# Fitting a nanobody to a helical patch on a YCII-related protein

This site on a YCII-related domain-containing protein from Actinomycetes asks a binder to cover a small nonpolar patch bordered by charge. A helical stretch presents two prolines, a leucine and an alanine among arginines and glutamates, with a pair of aspartates in a nearby loop. Hydrocarbon has to meet hydrocarbon while the charged groups keep either water or a polar partner.

All structures and outcomes here are computed, so they are plausible predictions that no measurement has confirmed.

Target sequence: MFAVELAFAPAPERLAARPAHRETLARLHADGHLAAAGPWADDTGALLLFTVDRARLDEILHEDPYYYRTPGVAVRSVREWTPVVGPAPISPAPPPGAGVPSPPTPR

Starting nanobody: QVQLQESGGGLVQAGGSLRLSCAASGNISSDTLMGWYRQAPGKEREFVAGILGGVIFYADSVKGRFTISRDNAKNTVYLQMNSLKPEDTAVYYCAALPRREPADYWGQGTQVTVSS

A model of the two together, with the target as the first chain:
Amino acid sequence: MFAVELAFAPAPERLAARPAHRETLARLHADGHLAAAGPWADDTGALLLFTVDRARLDEILHEDPYYYRTPGVAVRSVREWTPVVGPAPISPAPPPGAGVPSPPTPR
Amino acid sequence: QVQLQESGGGLVQAGGSLRLSCAASGNISSDTLMGWYRQAPGKEREFVAGILGGVIFYADSVKGRFTISRDNAKNTVYLQMNSLKPEDTAVYYCAALPRREPADYWGQGTQVTVSS
């Protein structure tokens, strides 16, 4: 899995781009490419947990204008991590009886 | 809770003008983007114009033709659309996007049709 951390600055362009970005995140979640996404409680950034390899992640981050082409959004870090507990990674063919939580409102 | 009601859509010839209105009910913070989006058939919804605090901004495709304004006394946001093109044909949605809340608020949309 890859953890992508975003930092937010006060720019209206981020809020304007947010609906399209959330629709993209919902599709990625439904397709099994995104396990979870959401902002920090103070809205200073966000965390996204991707289940794709690095090459596919780089494509996703460049296709969505939110990450590199939206004022008020910065990619703070991209880090690979291995969860030992928590929600199961979302996949195209989930195991029988293994559920994942309903996705949060995407960021 | 915020409820949004659009009005002012209709049919107009290319080069014509329309003024859209969005009446908002409920409490709208200064930390909420008020704006307009549009969706043409078979396309994704796109940003048109917005106001956040005192800052106004537009999509490049409408700069110089469209003007967004706000009447705080009436709790209403307007979109003045001039020099309309057939490419502006879409359902126009009013939006209220709070910075610190997970939910966005949308009107039901108003049809704008620009004939050539």

Numbering runs sequentially along each chain and follows no antibody scheme.

At the start, binder residues L33, Y37, F47, L52, F57, L97 and W106 cover the target's P12, L15, A16 and P19. The binder's CDR3 loop meets target R18 and R22 through backbone hydrogen bonds and salt bridges from D104. Each mutant is compared with the parent sequence, meaning the best design so far, and its swaps are carried forward only where stated.

## G54S, L97I, R99A and P102L

The mutant combining G54S, L97I, R99A and P102L is strongly disfavored by the calculation. In the parent, L97 rests on target P19, R99 lies against target L15 and D43, and the backbones of R99 and P102 hydrogen-bond to target R18 and R22, respectively. Binder G54 has no steady contact. The mutant cannot be placed reliably, and no single swap can be blamed.

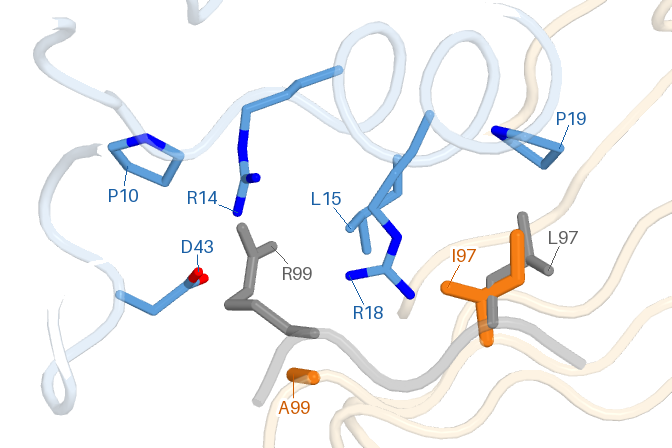
R99A and L97I are laid onto the parent's pose near target L15, R18, P19 and D43, with old side chains gray, new ones orange and target residues blue. The close-ups each come from a single predicted structure, whose polar contacts are dashed; some don't hold up in repeat predictions, and the text doesn't count them.

## L97V

With L97V in CDR3, the nanobody is predicted to bind more weakly. The parent's leucine sits against target P19, while the mutant has no dependable pose. Valine is one carbon shorter and may fail to reach the proline ring.

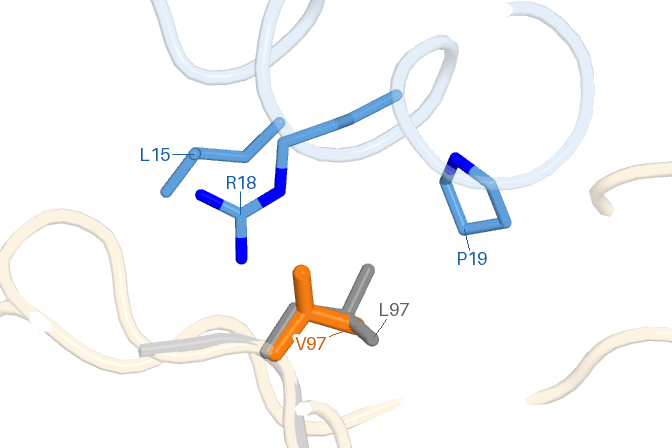
L97V is overlaid on the parent's pose beside target L15, R18 and P19.

## F57I

The CDR2 swap F57I is predicted to bind more tightly. Phenylalanine covers target P12 and A16, whereas isoleucine covers P12 and E13. Binder L33 and V55 also gain contact with target P12, although binder L52 leaves target L15. Removing the broad ring plausibly lets several aliphatic side chains close around the proline. F57I enters the parent sequence.

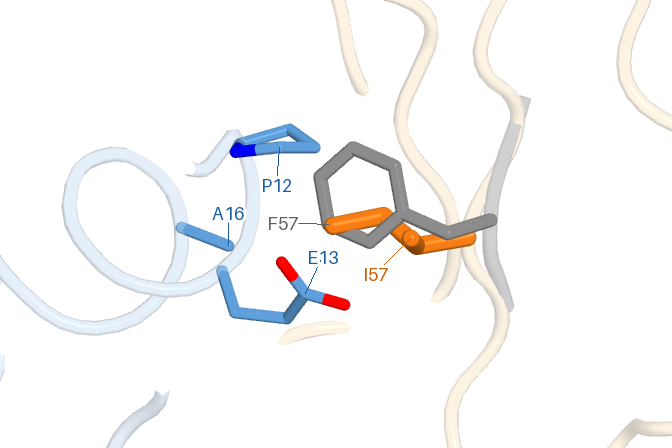
F57I is shown with target P12, E13 and A16.

## E101W

The calculation favors E101W, in CDR3. The glutamate only grazes target R18 and R22, and the tryptophan makes no steady contact, so direct packing does not explain the gain. Binder R100 now lies against target D43, while binder P102 loses its backbone hydrogen bond to target R22, which suggests an adjustment of the loop. The parent sequence now carries F57I and E101W.

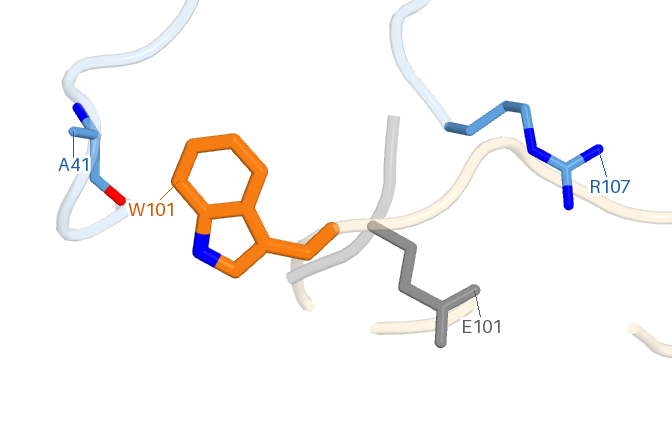
E101W is shown with target A41 and R107.

## I57F

Restoring phenylalanine through I57F makes the nanobody much less likely to bind, by the model. The ring trades target E13 for A16. Binder L33 regains target A16 and binder L52 regains target L15, but L33 and V55 come away from target P12, and binder R100 from target D43. This reversal supports the idea that close packing around the proline matters.

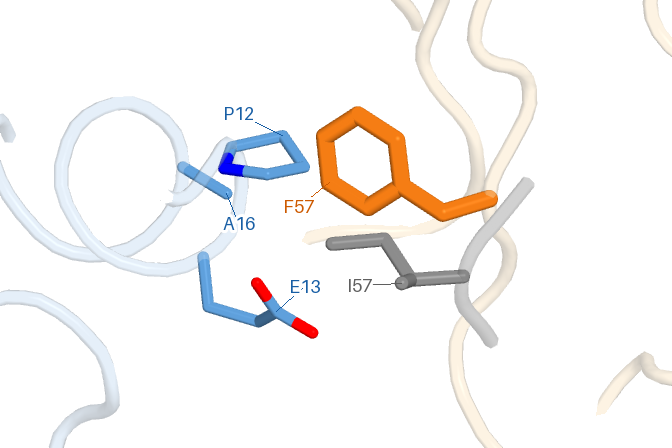
I57F appears beside target P12, E13 and A16.

## D31E, L33T, R99F and R100G

Together, D31E, L33T, R99F and R100G are predicted to be very harmful. In the parent, D31 brushes target L15, L33 covers target P12 and L15, and both arginines meet target D43, R99 through a salt bridge. No trustworthy pose emerges for the mutant. It shrinks a nonpolar contact residue and removes positive charge beside an acidic loop, and either could contribute.

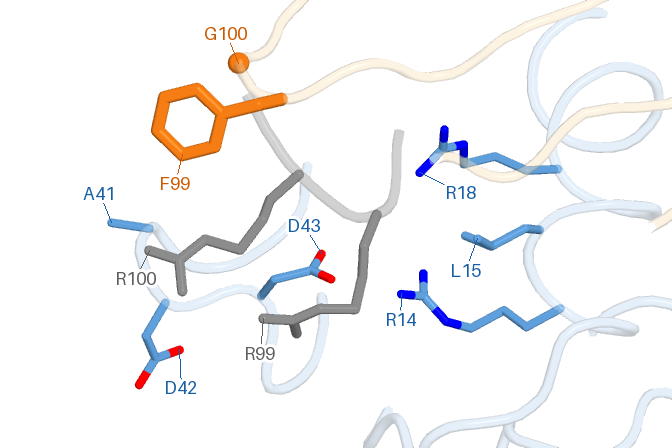
R99F and R100G are laid onto the parent's pose near target L15, R18, D42 and D43.

## R100N

Weaker binding is predicted for R100N. The binder's arginine lies against target D43, which asparagine hardly reaches. A long, positive side chain probably suits this acidic loop better than a short, neutral one, though length and charge are not separated here.

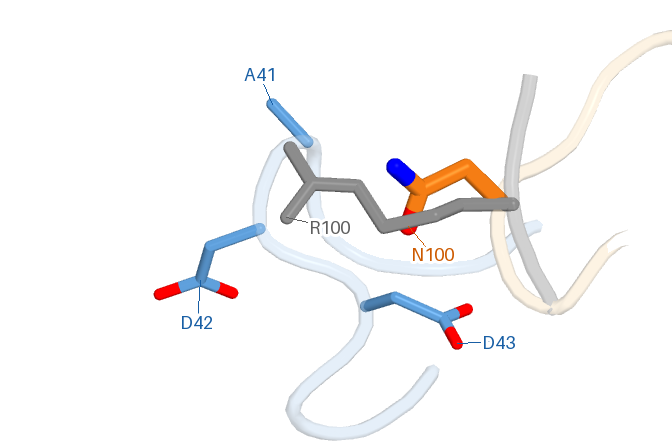
R100N is shown with target A41, D42 and D43.

## L33V

The CDR1 swap L33V is heavily disfavored by the calculation. Valine still touches target P12 and L15, as leucine does, and the only contact lost is between binder R100 and target D43. That does little to explain so large a penalty. The shorter side chain may touch the same residues while filling the space between them less well.

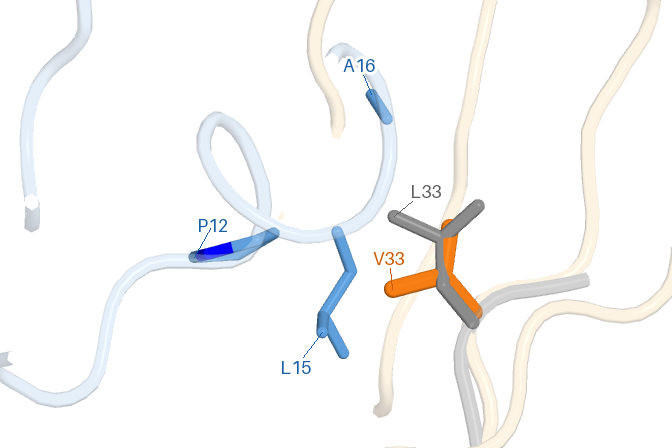
L33V appears with target P12, L15 and A16.

## V55N

V55N, in CDR2, is predicted to be harmless, with no clear gain. Valine rests on target P12, and asparagine only skims it. Since a polar residue serves about equally well, this position seems peripheral to the packing around the proline. The parent sequence keeps valine.

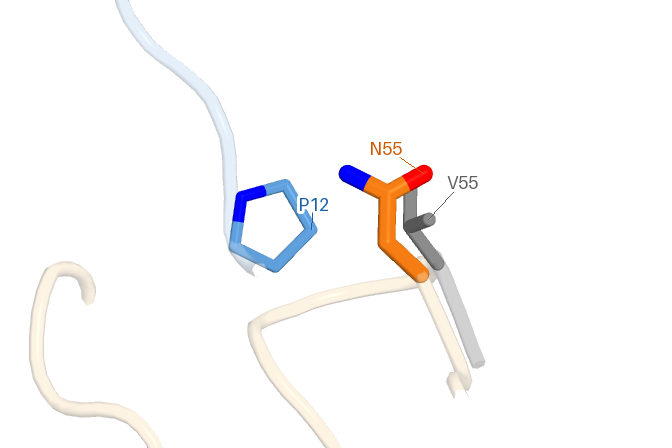
V55N is shown beside target P12.

## L97I, R99A, W101E and P102L

The mutant with L97I, R99A, W101E and P102L is more likely to bind, by the model. Binder I97 keeps target P19 and adds L15. Binder A99 gives up the salt bridge to target D43, but touches L15 and retains the backbone hydrogen bond to R18. Binder L102 reaches target P39 and bonds to R22 through its backbone, while the restored E101 grazes target R18 and R22. Elsewhere, binder L33 gains target A16, and binder R100 stops packing against target D43.

Broader nonpolar coverage may outweigh the lost salt bridge, but no swap can take the credit alone. All four are carried forward, so the parent sequence has glutamate at 101 again.

Three of these swaps also occur in the strongly disfavored first mutant, which differs from this one only in having S54 and F57. The serine, the phenylalanine or both must account for the contrast.

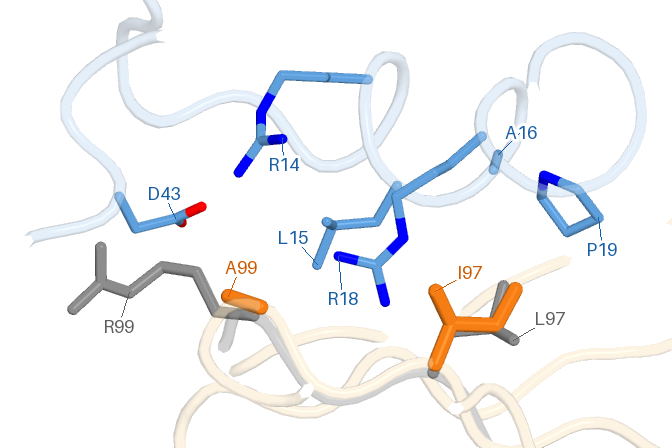
R99A and L97I are shown with target L15, R18, P19 and D43.

## A103G

Predicted binding is essentially unchanged by A103G. Alanine has a glancing contact with target R18, and glycine one with target R22. Binder D104 loses its salt bridge to R22, which suggests that this particular pairing is dispensable. Alanine stays in the parent sequence.

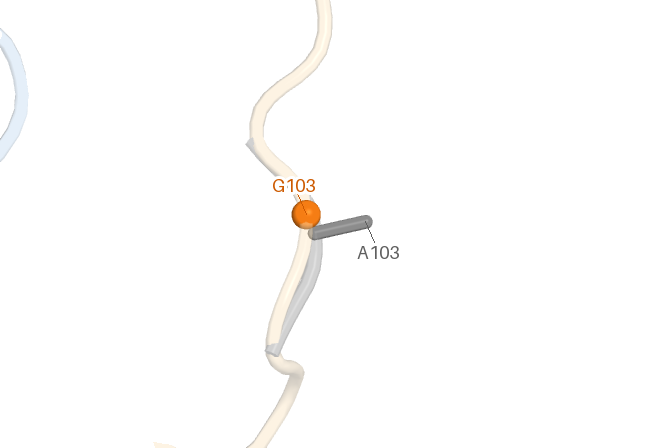
A103G is shown with no target residue close enough to draw.

## L33I, I57L, P98Y and D104S

Combining L33I, I57L, P98Y and D104S is predicted to weaken binding greatly. The parent's L33 and I57 share target P12, its P98 backbone bonds to target R18, and its D104 pairs with target R18 and R22. The mutant's placement is uncertain. Altered branching, a less rigid loop and the missing negative charge are all possible causes.

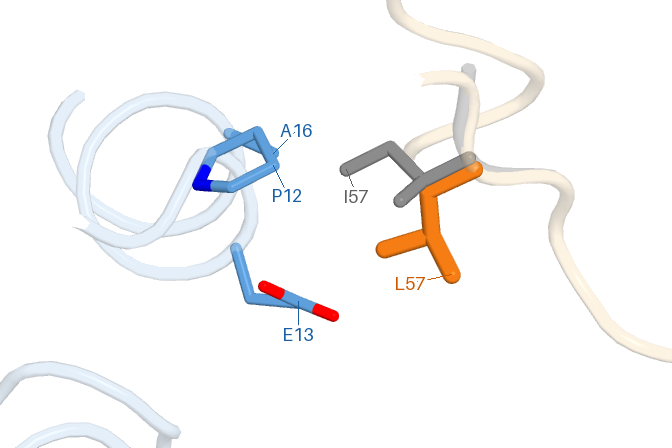
I57L is overlaid on the parent's pose beside target P12, E13 and A16.

## L33I

On its own, L33I leaves the nanobody far less likely to bind, by the model. Leucine spans target P12, L15 and A16, and the isoleucine mutant finds no convincing pose. The two residues are isomers, which points to shape. Like valine, isoleucine branches next to the backbone, and that may fit poorly here. This swap could be enough to explain the preceding result, without clearing the other three.

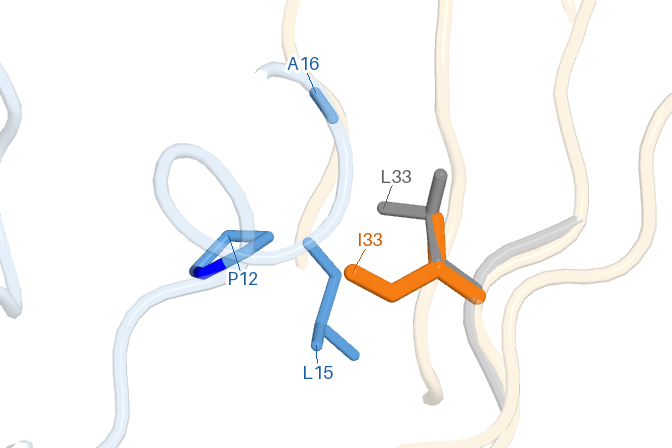
L33I is laid onto the parent's pose near target P12, L15 and A16.

## L33Y, L52M, I57L and D104G

The calculation strongly disfavors the set L33Y, L52M, I57L and D104G. The parent's L33, L52 and I57 all meet target P12, while its D104 pairs with target R18 and R22. Tyrosine may crowd the nonpolar cluster, and glycine cannot form salt bridges, but without a reliable pose the cause stays unresolved.

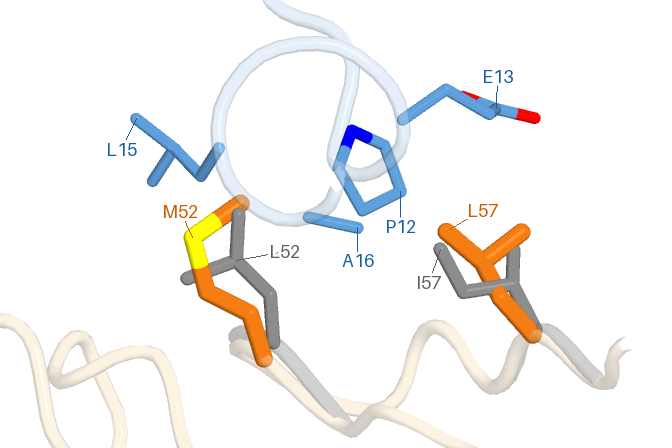
I57L and L52M are overlaid on the parent's pose with target P12, E13, L15 and A16.

## E101D

Shortening the binder's acid through E101D is predicted to be neutral. Both side chains make only marginal contact with target R18 and R22. Binder R100 loses its hydrogen bond to the backbone of target D42 at no evident cost. The parent sequence retains glutamate.

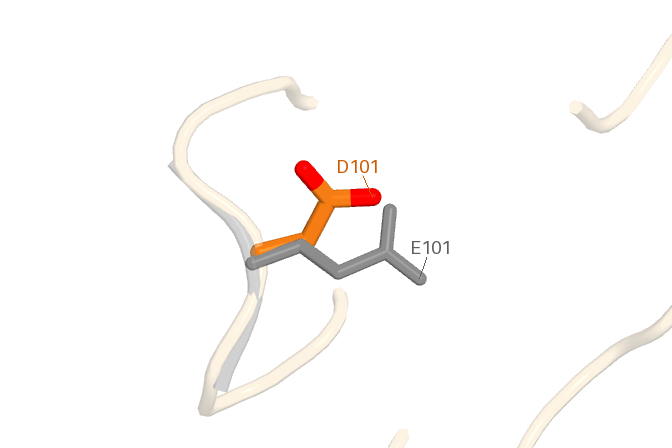
E101D is shown with no target residue near enough to include.

## L33W, I57K, I97V and R100Q

Much weaker binding is predicted when L33W, I57K, I97V and R100Q come together. The parent's L33, I57 and I97 line the target helix from P12 to P19, and its R100 bonds to the backbone of target D42. The model cannot settle on a pose for the mutant. Added bulk at 33, charge at 57 and shorter reach at 97 or 100 could each play a part.

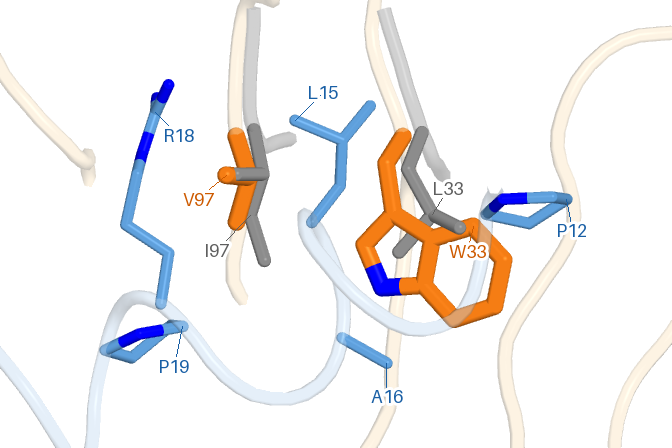
L33W and I97V are shown with target P12, L15, A16, R18 and P19.

## I97S

I97S is predicted to do substantial harm. Isoleucine bridges target L15 and P19, and the serine mutant has no well-defined placement. A small hydroxyl side chain probably leaves that hydrocarbon surface uncovered. Together with L97V, this suggests that the position needs both size and nonpolar character.

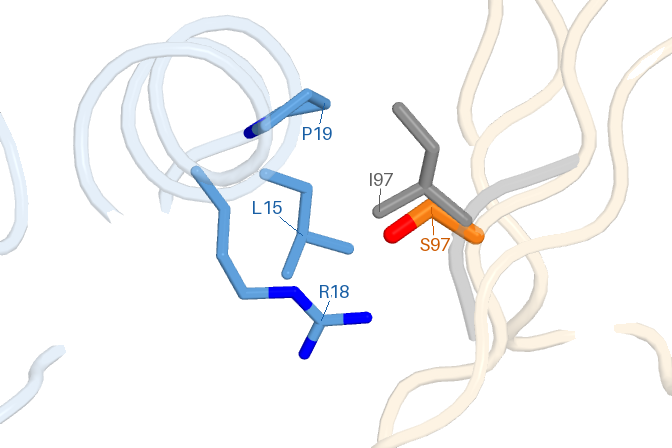
I97S is laid onto the parent's pose beside target L15, R18 and P19.

## I57F, I97L, A99R and L102T

By the model, the mutant carrying I57F, I97L, A99R and L102T is far less likely to bind. Binder F57 shifts from target E13 to A16, L97 loses target L15, and T102 loses target P39. Binder R99 brings its positive charge close to target R14. The salt bridge from binder R45 to target E23 also goes, as does the contact of binder V55 with target P12.

The backbone hydrogen bonds from positions 99 and 102 survive, so thinner packing and charge repulsion are the likelier causes, in unknown shares.

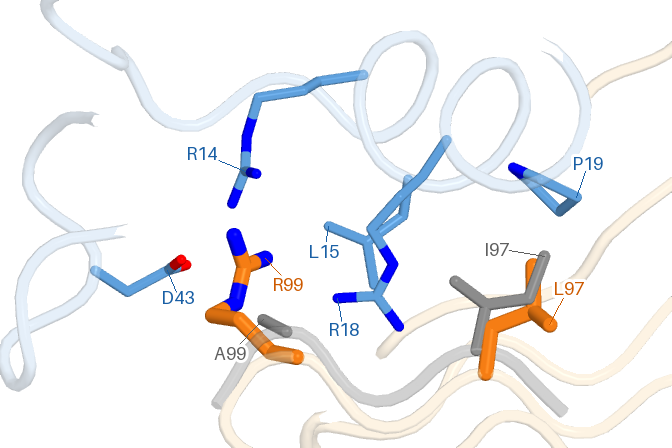
A99R and I97L appear with target R14, L15, R18, P19 and D43.

## L102E

L102E is disfavored by the calculation. Glutamate keeps the backbone hydrogen bond to target R22 but loses leucine's contact with target P39, and forms no salt bridge in return. Binder D104 also loses its bridge to R22. Because A103G tolerates that same loss, the missing proline contact is the more plausible explanation.

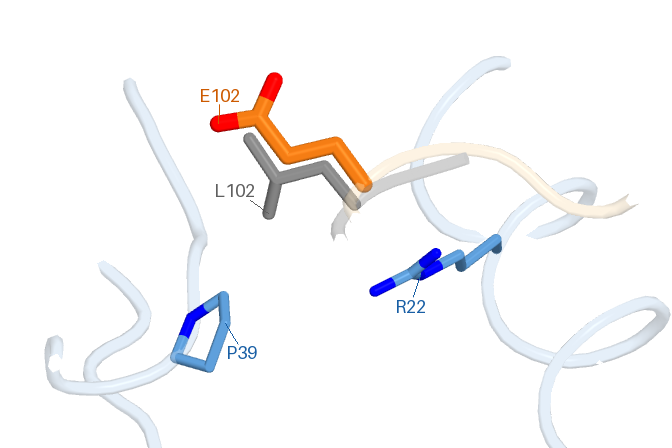
L102E is shown with target R22 and P39.

## The design with F57I, L97I, R99A and P102L

The best design overall carries F57I, L97I, R99A and P102L. It is predicted to bind much more tightly than the starting nanobody, and its interface is modelled with confidence.

Final sequence: QVQLQESGGGLVQAGGSLRLSCAASGNISSDTLMGWYRQAPGKEREFVAGILGGVIIYADSVKGRFTISRDNAKNTVYLQMNSLKPEDTAVYYCAAIPARELADYWGQGTQVTVSS

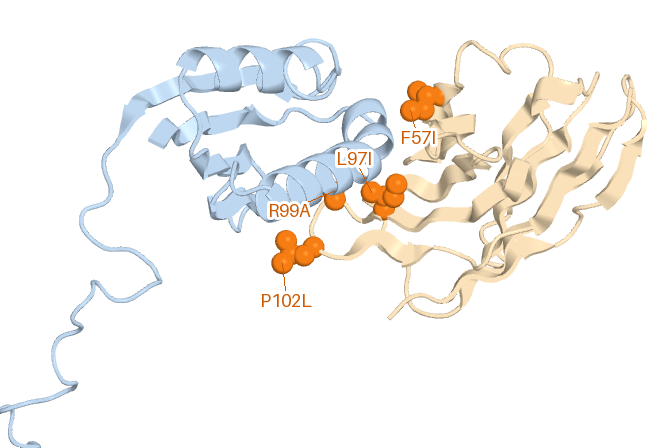
The whole final complex is shown with the target pale blue, the binder pale orange and the side chains that differ from the start as orange spheres.

## What this target wants from a binder

The predictions favor closely fitted aliphatic side chains over target P12, L15, A16 and P19. The clearest preferences in the binder are leucine at 33 and isoleucine over phenylalanine at 57. Position 97 appears to need a nonpolar residue the size of leucine or isoleucine. Binder L52 and framework residues Y37, F47 and W106 complete this surface, though none is tested alone.

Along the charged border, the favored design meets target R18 and R22 with the backbone of binder positions 98, 99 and 102. Binder D104 pairs with both arginines and binder R45 with target E23, though neither residue's contribution is isolated. Alanine at 99 avoids a like charge beside target R14, with a predicted benefit seen only in combination. Leucine at 102 adds contact with target P39, and arginine at 100 is preferred to asparagine beside the acidic loop. Binder positions 55, 101 and 103 appear to allow some variation.

The calculation argues against valine or isoleucine at binder position 33, phenylalanine at 57, small side chains at 97 and glutamate at 102. Swaps that look conservative deserve particular care over the helix, where moving a single methyl branch can carry a large predicted cost.